# Mutating a minibinder against a bacterial iron chaperone

The target is an iron chaperone from Rhodobacterales.

Target sequence: MSPKPTDIDSYIAAAPAHMRGALSDLRAALHADLAARGVAVDEVISYAMPGLRLPGRGPVVAGFAAWVRHCSFYPHSGGVIPLFADRIGARGHTKSALHFTPEDPIPSDLLHDMLTARLAEAGAI

Starting binder sequence: SKVKVILLMIKVLLKLQGNPKARKLLKTILKKLKKYGNENTKKELKEVIKSVYDSTSPEDIMEDVYFEMTFDPGDQDLDDDFYMIRQIILNQ

Structure prediction before any mutation:
């Protein structure tokens, strides 16, 4: 059994090789979007899965993981993904997980708008 | 709740019961259900067992487990169990 990851770098390194680029790209896109709007976050590992947490004991506002056939983006809310049903298209999802793959990444404008909804819900904007 | 998370983990492990690692972990998780459960837990477990053959994928259930755990931060034992189940899924 591989050791549990303690940071996002080690999580991505232990992920399936073909998913690592997709995870790194989403991580970078999240940081770029949040930085552009002046929102500070800390990288965390919760339940062995990556997250971005608002400082000062704030909530997790974004997370992600790799699974067998897809990656997932987690806004850490049951109320965000349903708002974007028309823009998700044929992608797999639950109320709290949006699936993506290396071949079908989450568009940056959709990611931006999902983050906007989650940040507003969390009181950060 | 902790019991809801444990019941979802049991459902995943029962769906994966062809895997010896899943059967071994299931024994551990059943002990945790007994530790944290109450009089209603036996009935709830029977309902979980009835639902094992539904069309829900193990991965989708684990995303529900993750969501439940983030709303109600659990003890470190559930963290390890989540990780171990995920590793079983990824290594099938």
């Amino acid at each position: 059994m591989s050791p549990k990851p303690t940071d996002i770098d080690s999580y991505i390194a232990a992920a399936p090789a073909h998913m690592r680029g997709a995870l790194s790209d989403l991580r970078a896109a999240l940081h770029a979007d949040l930085a552009a709007r002046g929102v500070a976050v800390d990288e965390v590992i919760s339940y062995a899965m990556p997250g971005l947490r608002l400082p000062g004991r704030g909530p997790v506002v974004a997370g992600f993981a790799a699974w067998v056939r897809h990656c997932s983006f987690y806004p850490h809310s049951g109320g965000v993904i349903p708002l974007f049903a028309d823009r998700i298209g044929a992608r797999g999802h639950t109320k709290s997980a949006l699936h993506f793959t290396p071949e079908d990444p989450i568009p940056s404008d959709l990611l931006h708008d999902m983050l906007t909804a989650r940040l507003a819900e969390a009181g950060a904007i | 709740s902790k019991v809801k998370v444990i019941l979802l983990m049991i459902k995943v492990l029962l769906k994966l019961q062809g895997n010896p690692k899943a059967r071994k972990l299931l024994k551990t998780i059943l002990k945790k259900l007994k530790k944290y459960g109450n009089e209603n837990t036996k009935k709830e477990l029977k309902e979980v067992i009835k639902s094992v053959y539904d069309s829900t994928s193990p991965e989708d259930i684990m995303e529900d487990v993750y969501f439940e755990m983030t709303f109600d931060p659990g003890d470190q034992d559930l963290d390890d169990d989540f990780y171990m189940i995920r590793q079983i899924i990824l290594n099938q």

None of these binders has been made or tested, so every structure and every effect on binding is a computed prediction.

1. The first round makes the mutation N38D in the starting binder, which is our template, meaning the best design so far. N38 sits in a loop and has no lasting contact with the target. Does N38D weaken or strengthen the predicted grip? Neither: the grip is essentially unchanged. The aspartate stays clear of the target too, so its negative charge probably has little to act on. The template stays as it is.

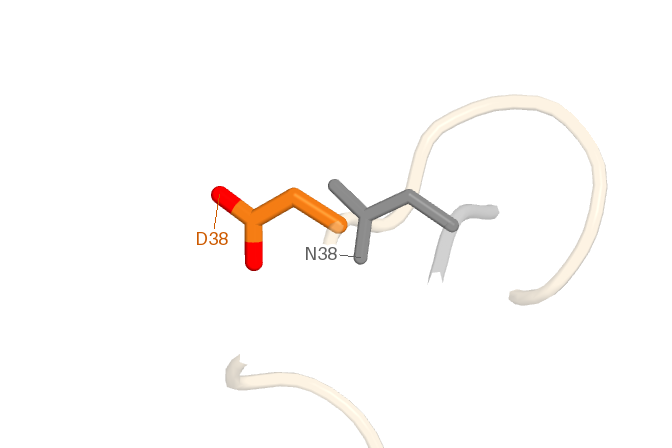
The binder's N38D, with the old side chain gray and the new one orange; target residues, blue in these close-ups, are too far away to appear here. Throughout, dashed lines are the polar contacts of just the one model drawn; only those that persist from model to model count as bonds in the text.

2. F67L changes a residue on the binder's helix 4, where the phenylalanine rests against the target's H76, S77, G78 and S96. Does this variant gain or lose predicted affinity compared with the template? It loses affinity. Leucine keeps S77 and S96 but no longer reaches H76 or G78. A broad, flat ring probably covers these target loops better than a smaller, branched side chain can, and F67 stays.

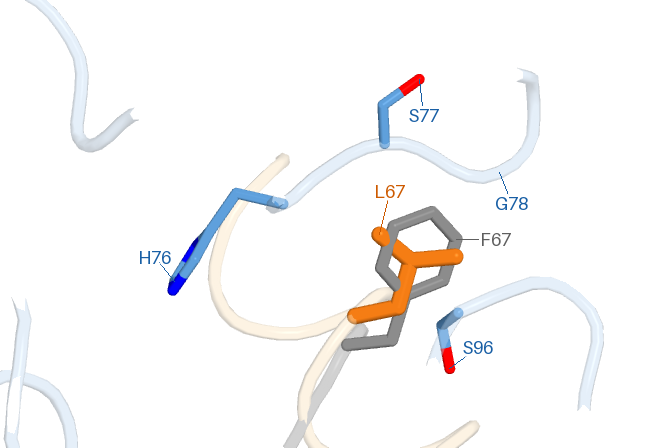
The binder's F67L beside target residues H76, S77, G78 and S96.

3. E59Y/E63D replaces two glutamates on helix 4. E59 lies against the target's W67 and V68 and hydrogen bonds to the V68 backbone. E63 touches the target's W67, Y74 and A97 and hydrogen bonds to S72, Y74 and H99. Is the pair harmful or helpful? Harmful, the prediction suggests, and it is dropped. Y59 adds contact with the target's H70 but gives up the backbone bond, while D63 keeps its hydrogen bonds and loses touch with W67. The bulky tyrosine may fit poorly, or the shorter acid may cost some packing; this round cannot separate the two.

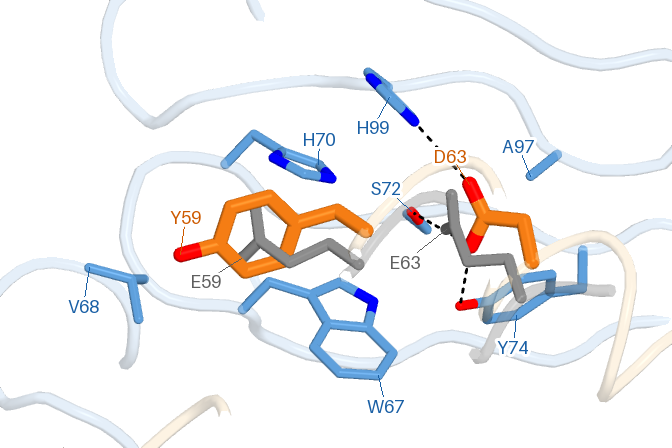
The binder's E59Y/E63D among target residues W67, V68, H70, S72, Y74, A97 and H99.

4. E59P/M69Y again changes the glutamate beside the target's W67 and V68. It also replaces the binder's M69, farther along helix 4, which leans on the target's Y47 and bonds to it through its own backbone. How does E59P/M69Y look for binding? Poor: predicted binding deteriorates. P59 touches only W67, and Y69 still meets Y47 but without the hydrogen bond. The binder's E63 also loses its bond to the target's Y74. Any of these losses could contribute, and the template is unchanged.

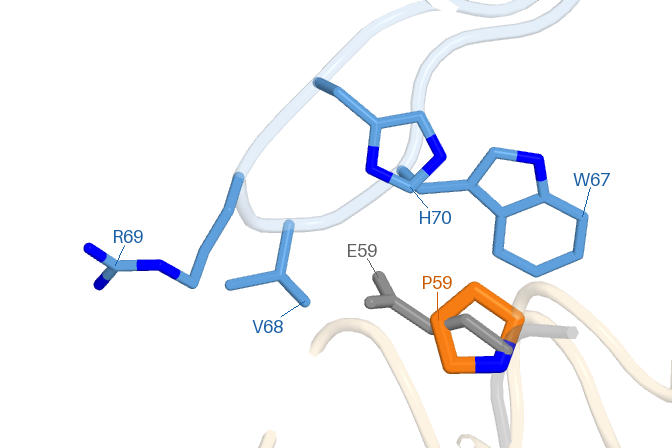
The binder's E59P near target residues W67, V68, R69 and H70.

5. Y83N/Q87A moves to the binder's helix 5. Y83 hydrogen bonds to the backbone of the target's S2 and P3 and nestles against K4, P5 and A48, while Q87 touches the target's M1. Do these mutations weaken or strengthen the modelled grip? They weaken it greatly and are discarded. N83 retains only K4 and A48, and A87 makes no steady contact. Together, the smaller side chains let go of much of the target's N-terminal segment, which likely explains the drop, though the share of each is unknown.

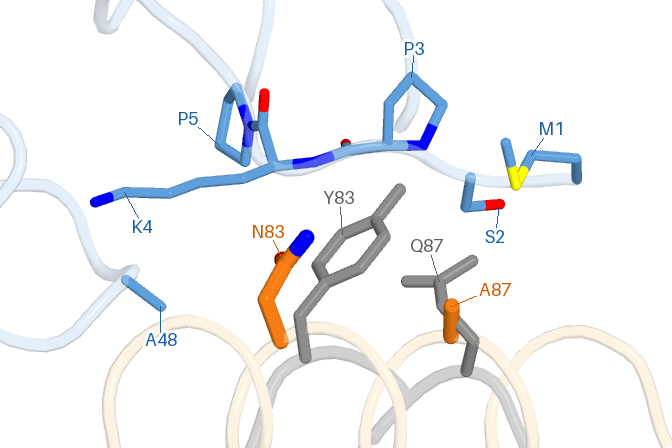
The binder's Y83N/Q87A with target residues M1, S2, P3, K4, P5 and A48.

6. F67L/D79Q revisits the phenylalanine on the target's H76, S77, G78 and S96, and also changes D79, which rests on the target's Y47 from helix 5. Is affinity expected to rise or fall relative to the template? It falls, so neither mutation is kept. Q79 still touches Y47, but L67 again misses H76, and the binder's T70 comes away from both of those target residues. Since F67L is unfavorable alone, it could account for this result without any effect from D79Q.

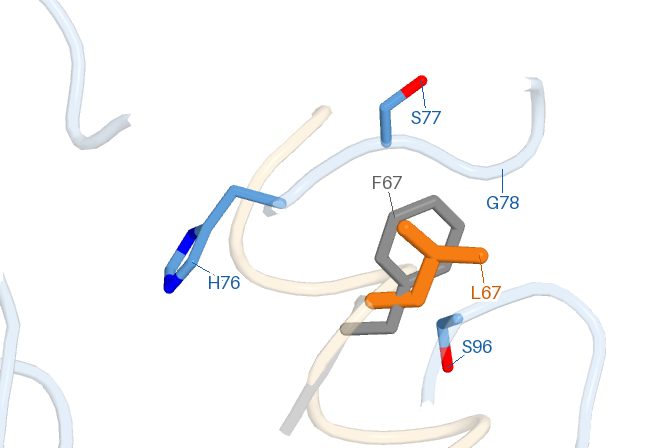
The binder's F67L next to target residues H76, S77, G78 and S96.

7. This round tries E59P by itself, removing the glutamate that contacts the target's W67 and bonds to the V68 backbone. Is E59P harmful or helpful? Neither, according to the prediction, and the template stands. Proline keeps only the W67 contact, so the bond to V68 seems dispensable. Proline is often tolerated near the start of a helix, where this one sits. That points to M69Y, alone or in combination with the proline, as the trouble in round 4.

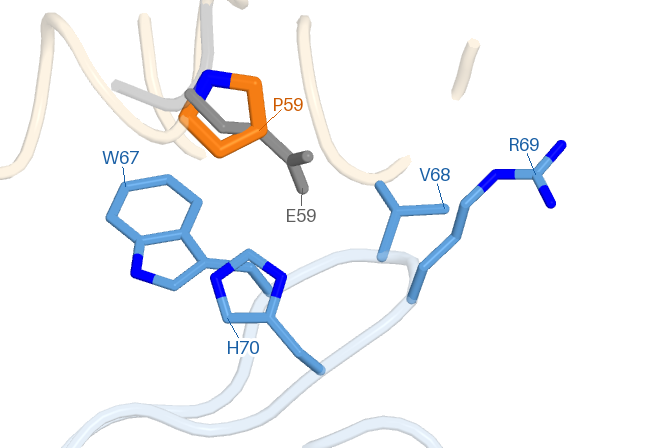
The binder's E59P alongside target residues W67, V68, R69 and H70.

8. D80F puts an aromatic ring on helix 5 in place of an aspartate that forms a salt bridge with the target's K4. How does D80F look for binding? Unremarkable, with computed binding about the same. F80 lies against K4 instead. Lysine has a long hydrocarbon stem beneath its charged tip, so nonpolar contact may make up for the lost charge pairing. The template keeps D80.

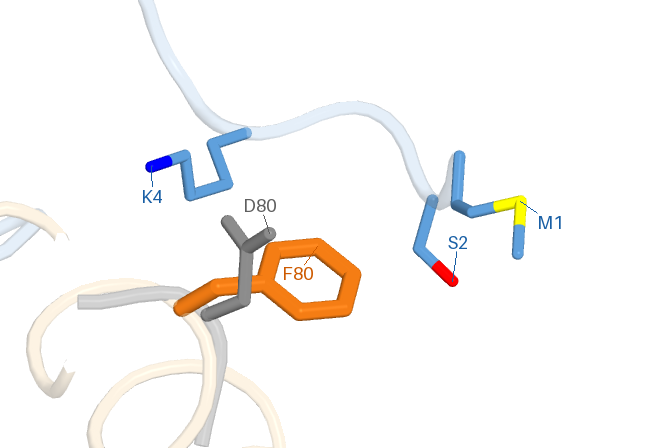
The binder's D80F near target residues M1, S2 and K4.

9. D79E/Y83W enlarges two residues on helix 5. D79 touches the target's Y47, while Y83 bonds to the backbone of the target's S2 and P3 and contacts K4, P5 and A48. Does the pair loosen or tighten the predicted grip? It tightens it, and this variant becomes the template. E79 keeps Y47 and reaches a hydrogen bond with the target's A48 backbone. W83 keeps the S2 bond and spreads over P3, K4, P5 and A48. The longer acid and the wider ring, well suited to lying against prolines, are both plausible contributors, but neither is tested alone.

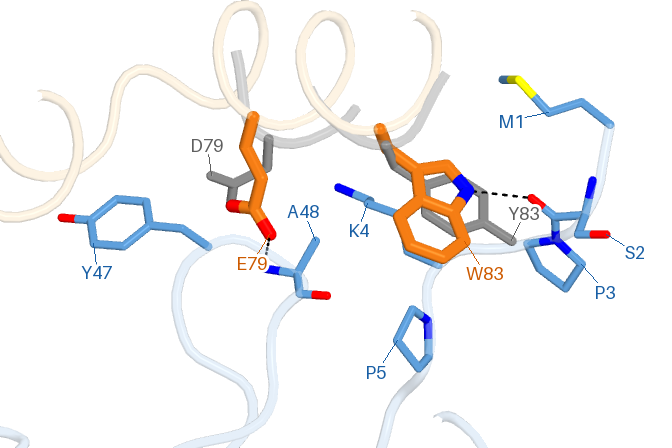
The binder's D79E/Y83W with target residues M1, S2, P3, K4, P5, Y47 and A48.

10. D75T changes an aspartate early in helix 5 that has no consistent contact with the target. Does the variant gain or lose predicted affinity against the new template? It gains affinity, and T75 is carried forward. The threonine only grazes the target's Y47, and the binder's T70 loses its own contact with that tyrosine, so the contacts do not explain the gain. One possibility is that it eases repulsion within a very acidic stretch of the binder.

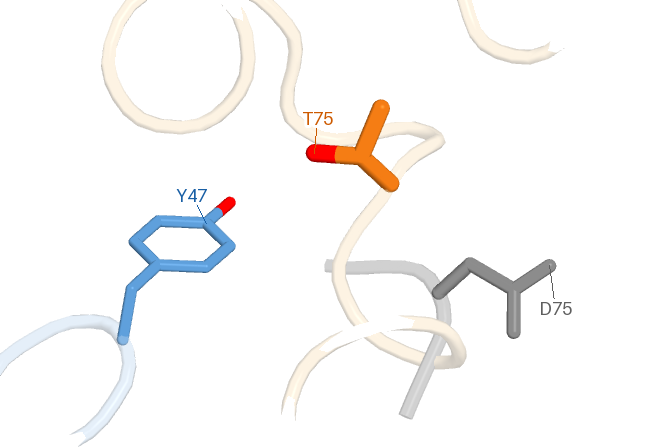
The binder's D75T near the target's Y47.

11. E63D now comes alone, shortening the helix 4 acid by one carbon. In the current template, E63 hydrogen bonds to the target's W67, S72, Y74 and H99 and also rests against W67 and Y74. Is E63D harmful or helpful? Helpful, by the prediction, and it joins the template. D63 gives up W67 but keeps the other hydrogen bonds, touches the target's Y74, T94 and A97, and bonds to S96 through its backbone. The binder's I89 also meets the target's W67. The shorter acid may let the helix settle more snugly. This casts suspicion on E59Y in round 3, although the template was different then.

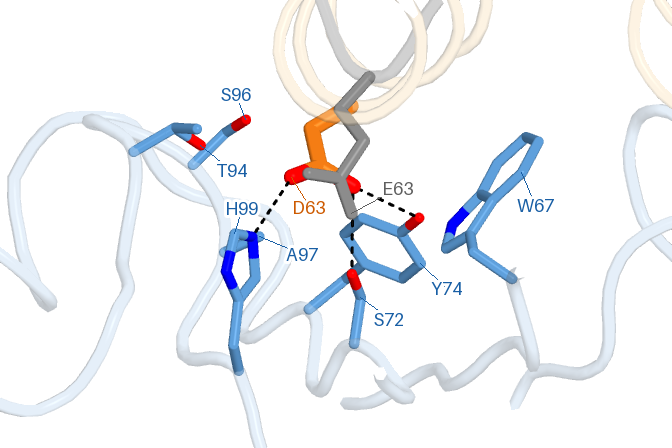
The binder's E63D among target residues W67, S72, Y74, T94, S96, A97 and H99.

12. S57I/F67T alters a loop serine that just brushes the target's R69, along with the helix 4 phenylalanine that now covers the target's S77, G78 and S96. How does S57I/F67T look for binding? Unfavorable: modelled binding declines, and the pair is set aside. I57 is as marginal a contact as the serine, while T67 holds only S96. Losing the ring is the likelier cause, in line with F67L, though the loop mutation cannot be ruled out.

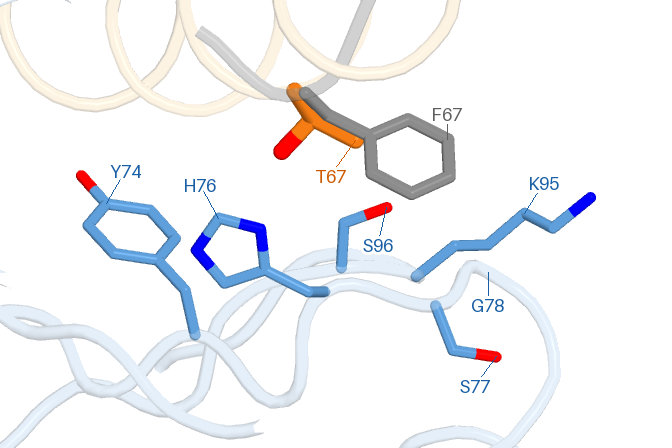
The binder's F67T with target residues Y74, H76, S77, G78, K95 and S96.

13. M62K/E79P changes both contact helices. M62, on helix 4, lies against the target's W67. E79, on helix 5, touches the target's Y47 and in this template forms a salt bridge with K4. Is the grip predicted to weaken or strengthen? It weakens sharply, and the template is retained. The binder shifts on the target: K62 still meets W67, but P79 hardly reaches A48, and the binder's E59 loses the target's W67, R69 and H70. A charge at a nonpolar contact and a proline within a helix could each be disruptive.

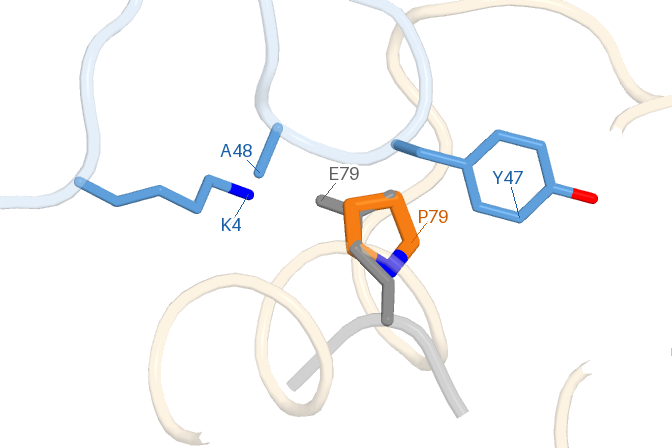
The binder's E79P beside target residues K4, Y47 and A48.

14. W83F trims the helix 5 tryptophan that bonds to the target's S2 backbone and covers P3, K4, P5 and A48. Does the variant gain or lose affinity compared with the template? Neither; predicted affinity is conserved, and W83 stays. Phenylalanine cannot make the hydrogen bond and misses P5, yet still lies along S2, P3, K4 and A48. With tyrosine, tryptophan and phenylalanine all workable here, an aromatic face seems to matter more than the bond.

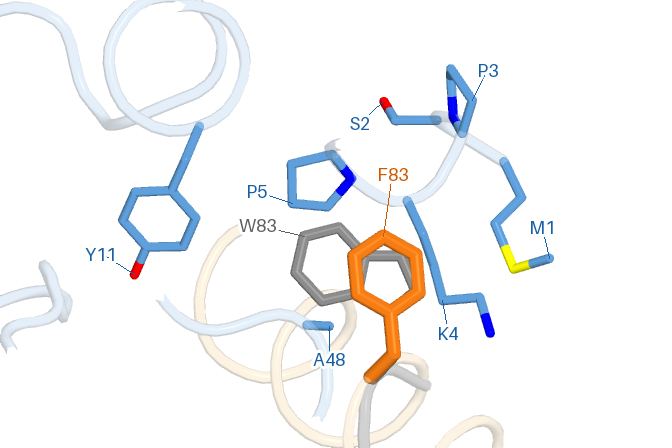
The binder's W83F with target residues M1, S2, P3, K4, P5, Y11 and A48.

15. M62K is tried on its own, replacing the methionine that sits on the target's W67. Is it harmful or helpful? Very harmful, the prediction indicates, so M62 stays. K62 still touches W67 and even adds a hydrogen bond to the target's H70, but the binder's E59 loses W67 and V68. Those lost contacts are unlikely to be the whole explanation, since E59P is tolerated. More probably, a charged group is costly in a spot suited to a nonpolar side chain. This mutation could be enough to explain round 13, leaving the effect of E79P unresolved.

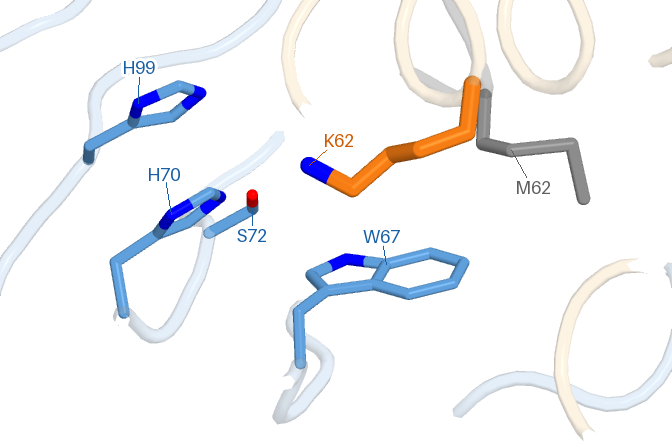
The binder's M62K near target residues W67, H70, S72 and H99.

16. M84F swaps out a helix 5 methionine that contacts the target's M1. How does M84F look for binding? Much like the template, with no clear change in the prediction, and it is not adopted. F84 touches the same residue and nothing more. The tip of the target's chain is probably too exposed to reward a larger side chain.

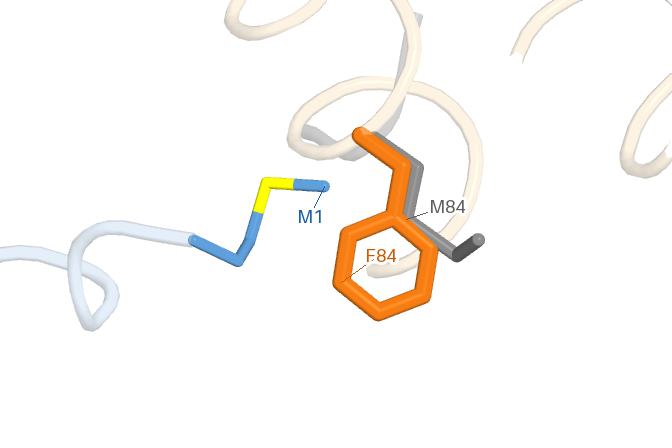
The binder's M84F next to the target's M1.

The best design overall is the template from round 11, carrying E63D/D75T/D79E/Y83W. It is predicted to bind far better than the starting design, and its interface is modelled with confidence.

Final binder sequence: SKVKVILLMIKVLLKLQGNPKARKLLKTILKKLKKYGNENTKKELKEVIKSVYDSTSPEDIMDDVYFEMTFDPGTQDLEDDFWMIRQIILNQ

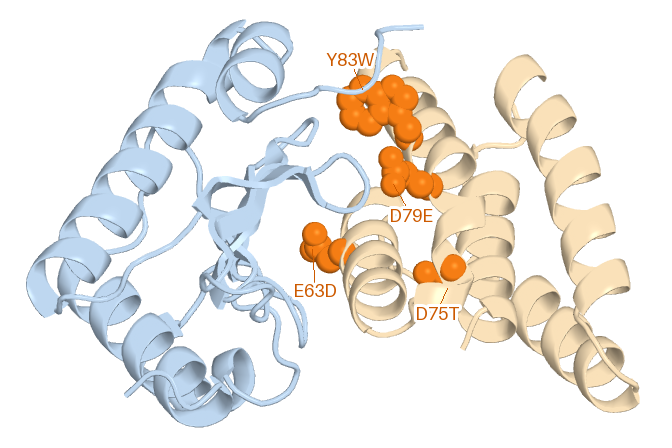
The whole final complex, with the target pale blue, the binder pale orange and the side chains that differ from the start shown as orange spheres.

So what does this target want from a binder? On helix 4, the predictions favor a nonpolar methionine at 62 against the target's W67, a short acid at 63 bonding to the target's S72, Y74 and H99, and phenylalanine at 67 across the target's S77, G78 and S96. On helix 5, they favor an aromatic ring at 83 along the target's N-terminal segment, glutamate at 79 near the target's K4 and Y47, and threonine over aspartate at 75. The binder's Y66, reaching the target's Y47, M49, Y74 and H76, and its R86, bonding to the target's Y11 and A66, also carry the modelled interface, though neither is varied here.

Binder positions 38, 80 and 84 tolerate the substitutions tried, as does 59 with proline. The predictions argue most clearly against lysine at 62, a smaller side chain at 67, and shrinking 83 and 87 together. Tyrosine at 59 or 69 and proline at 79 also call for caution, though each appears only alongside another mutation.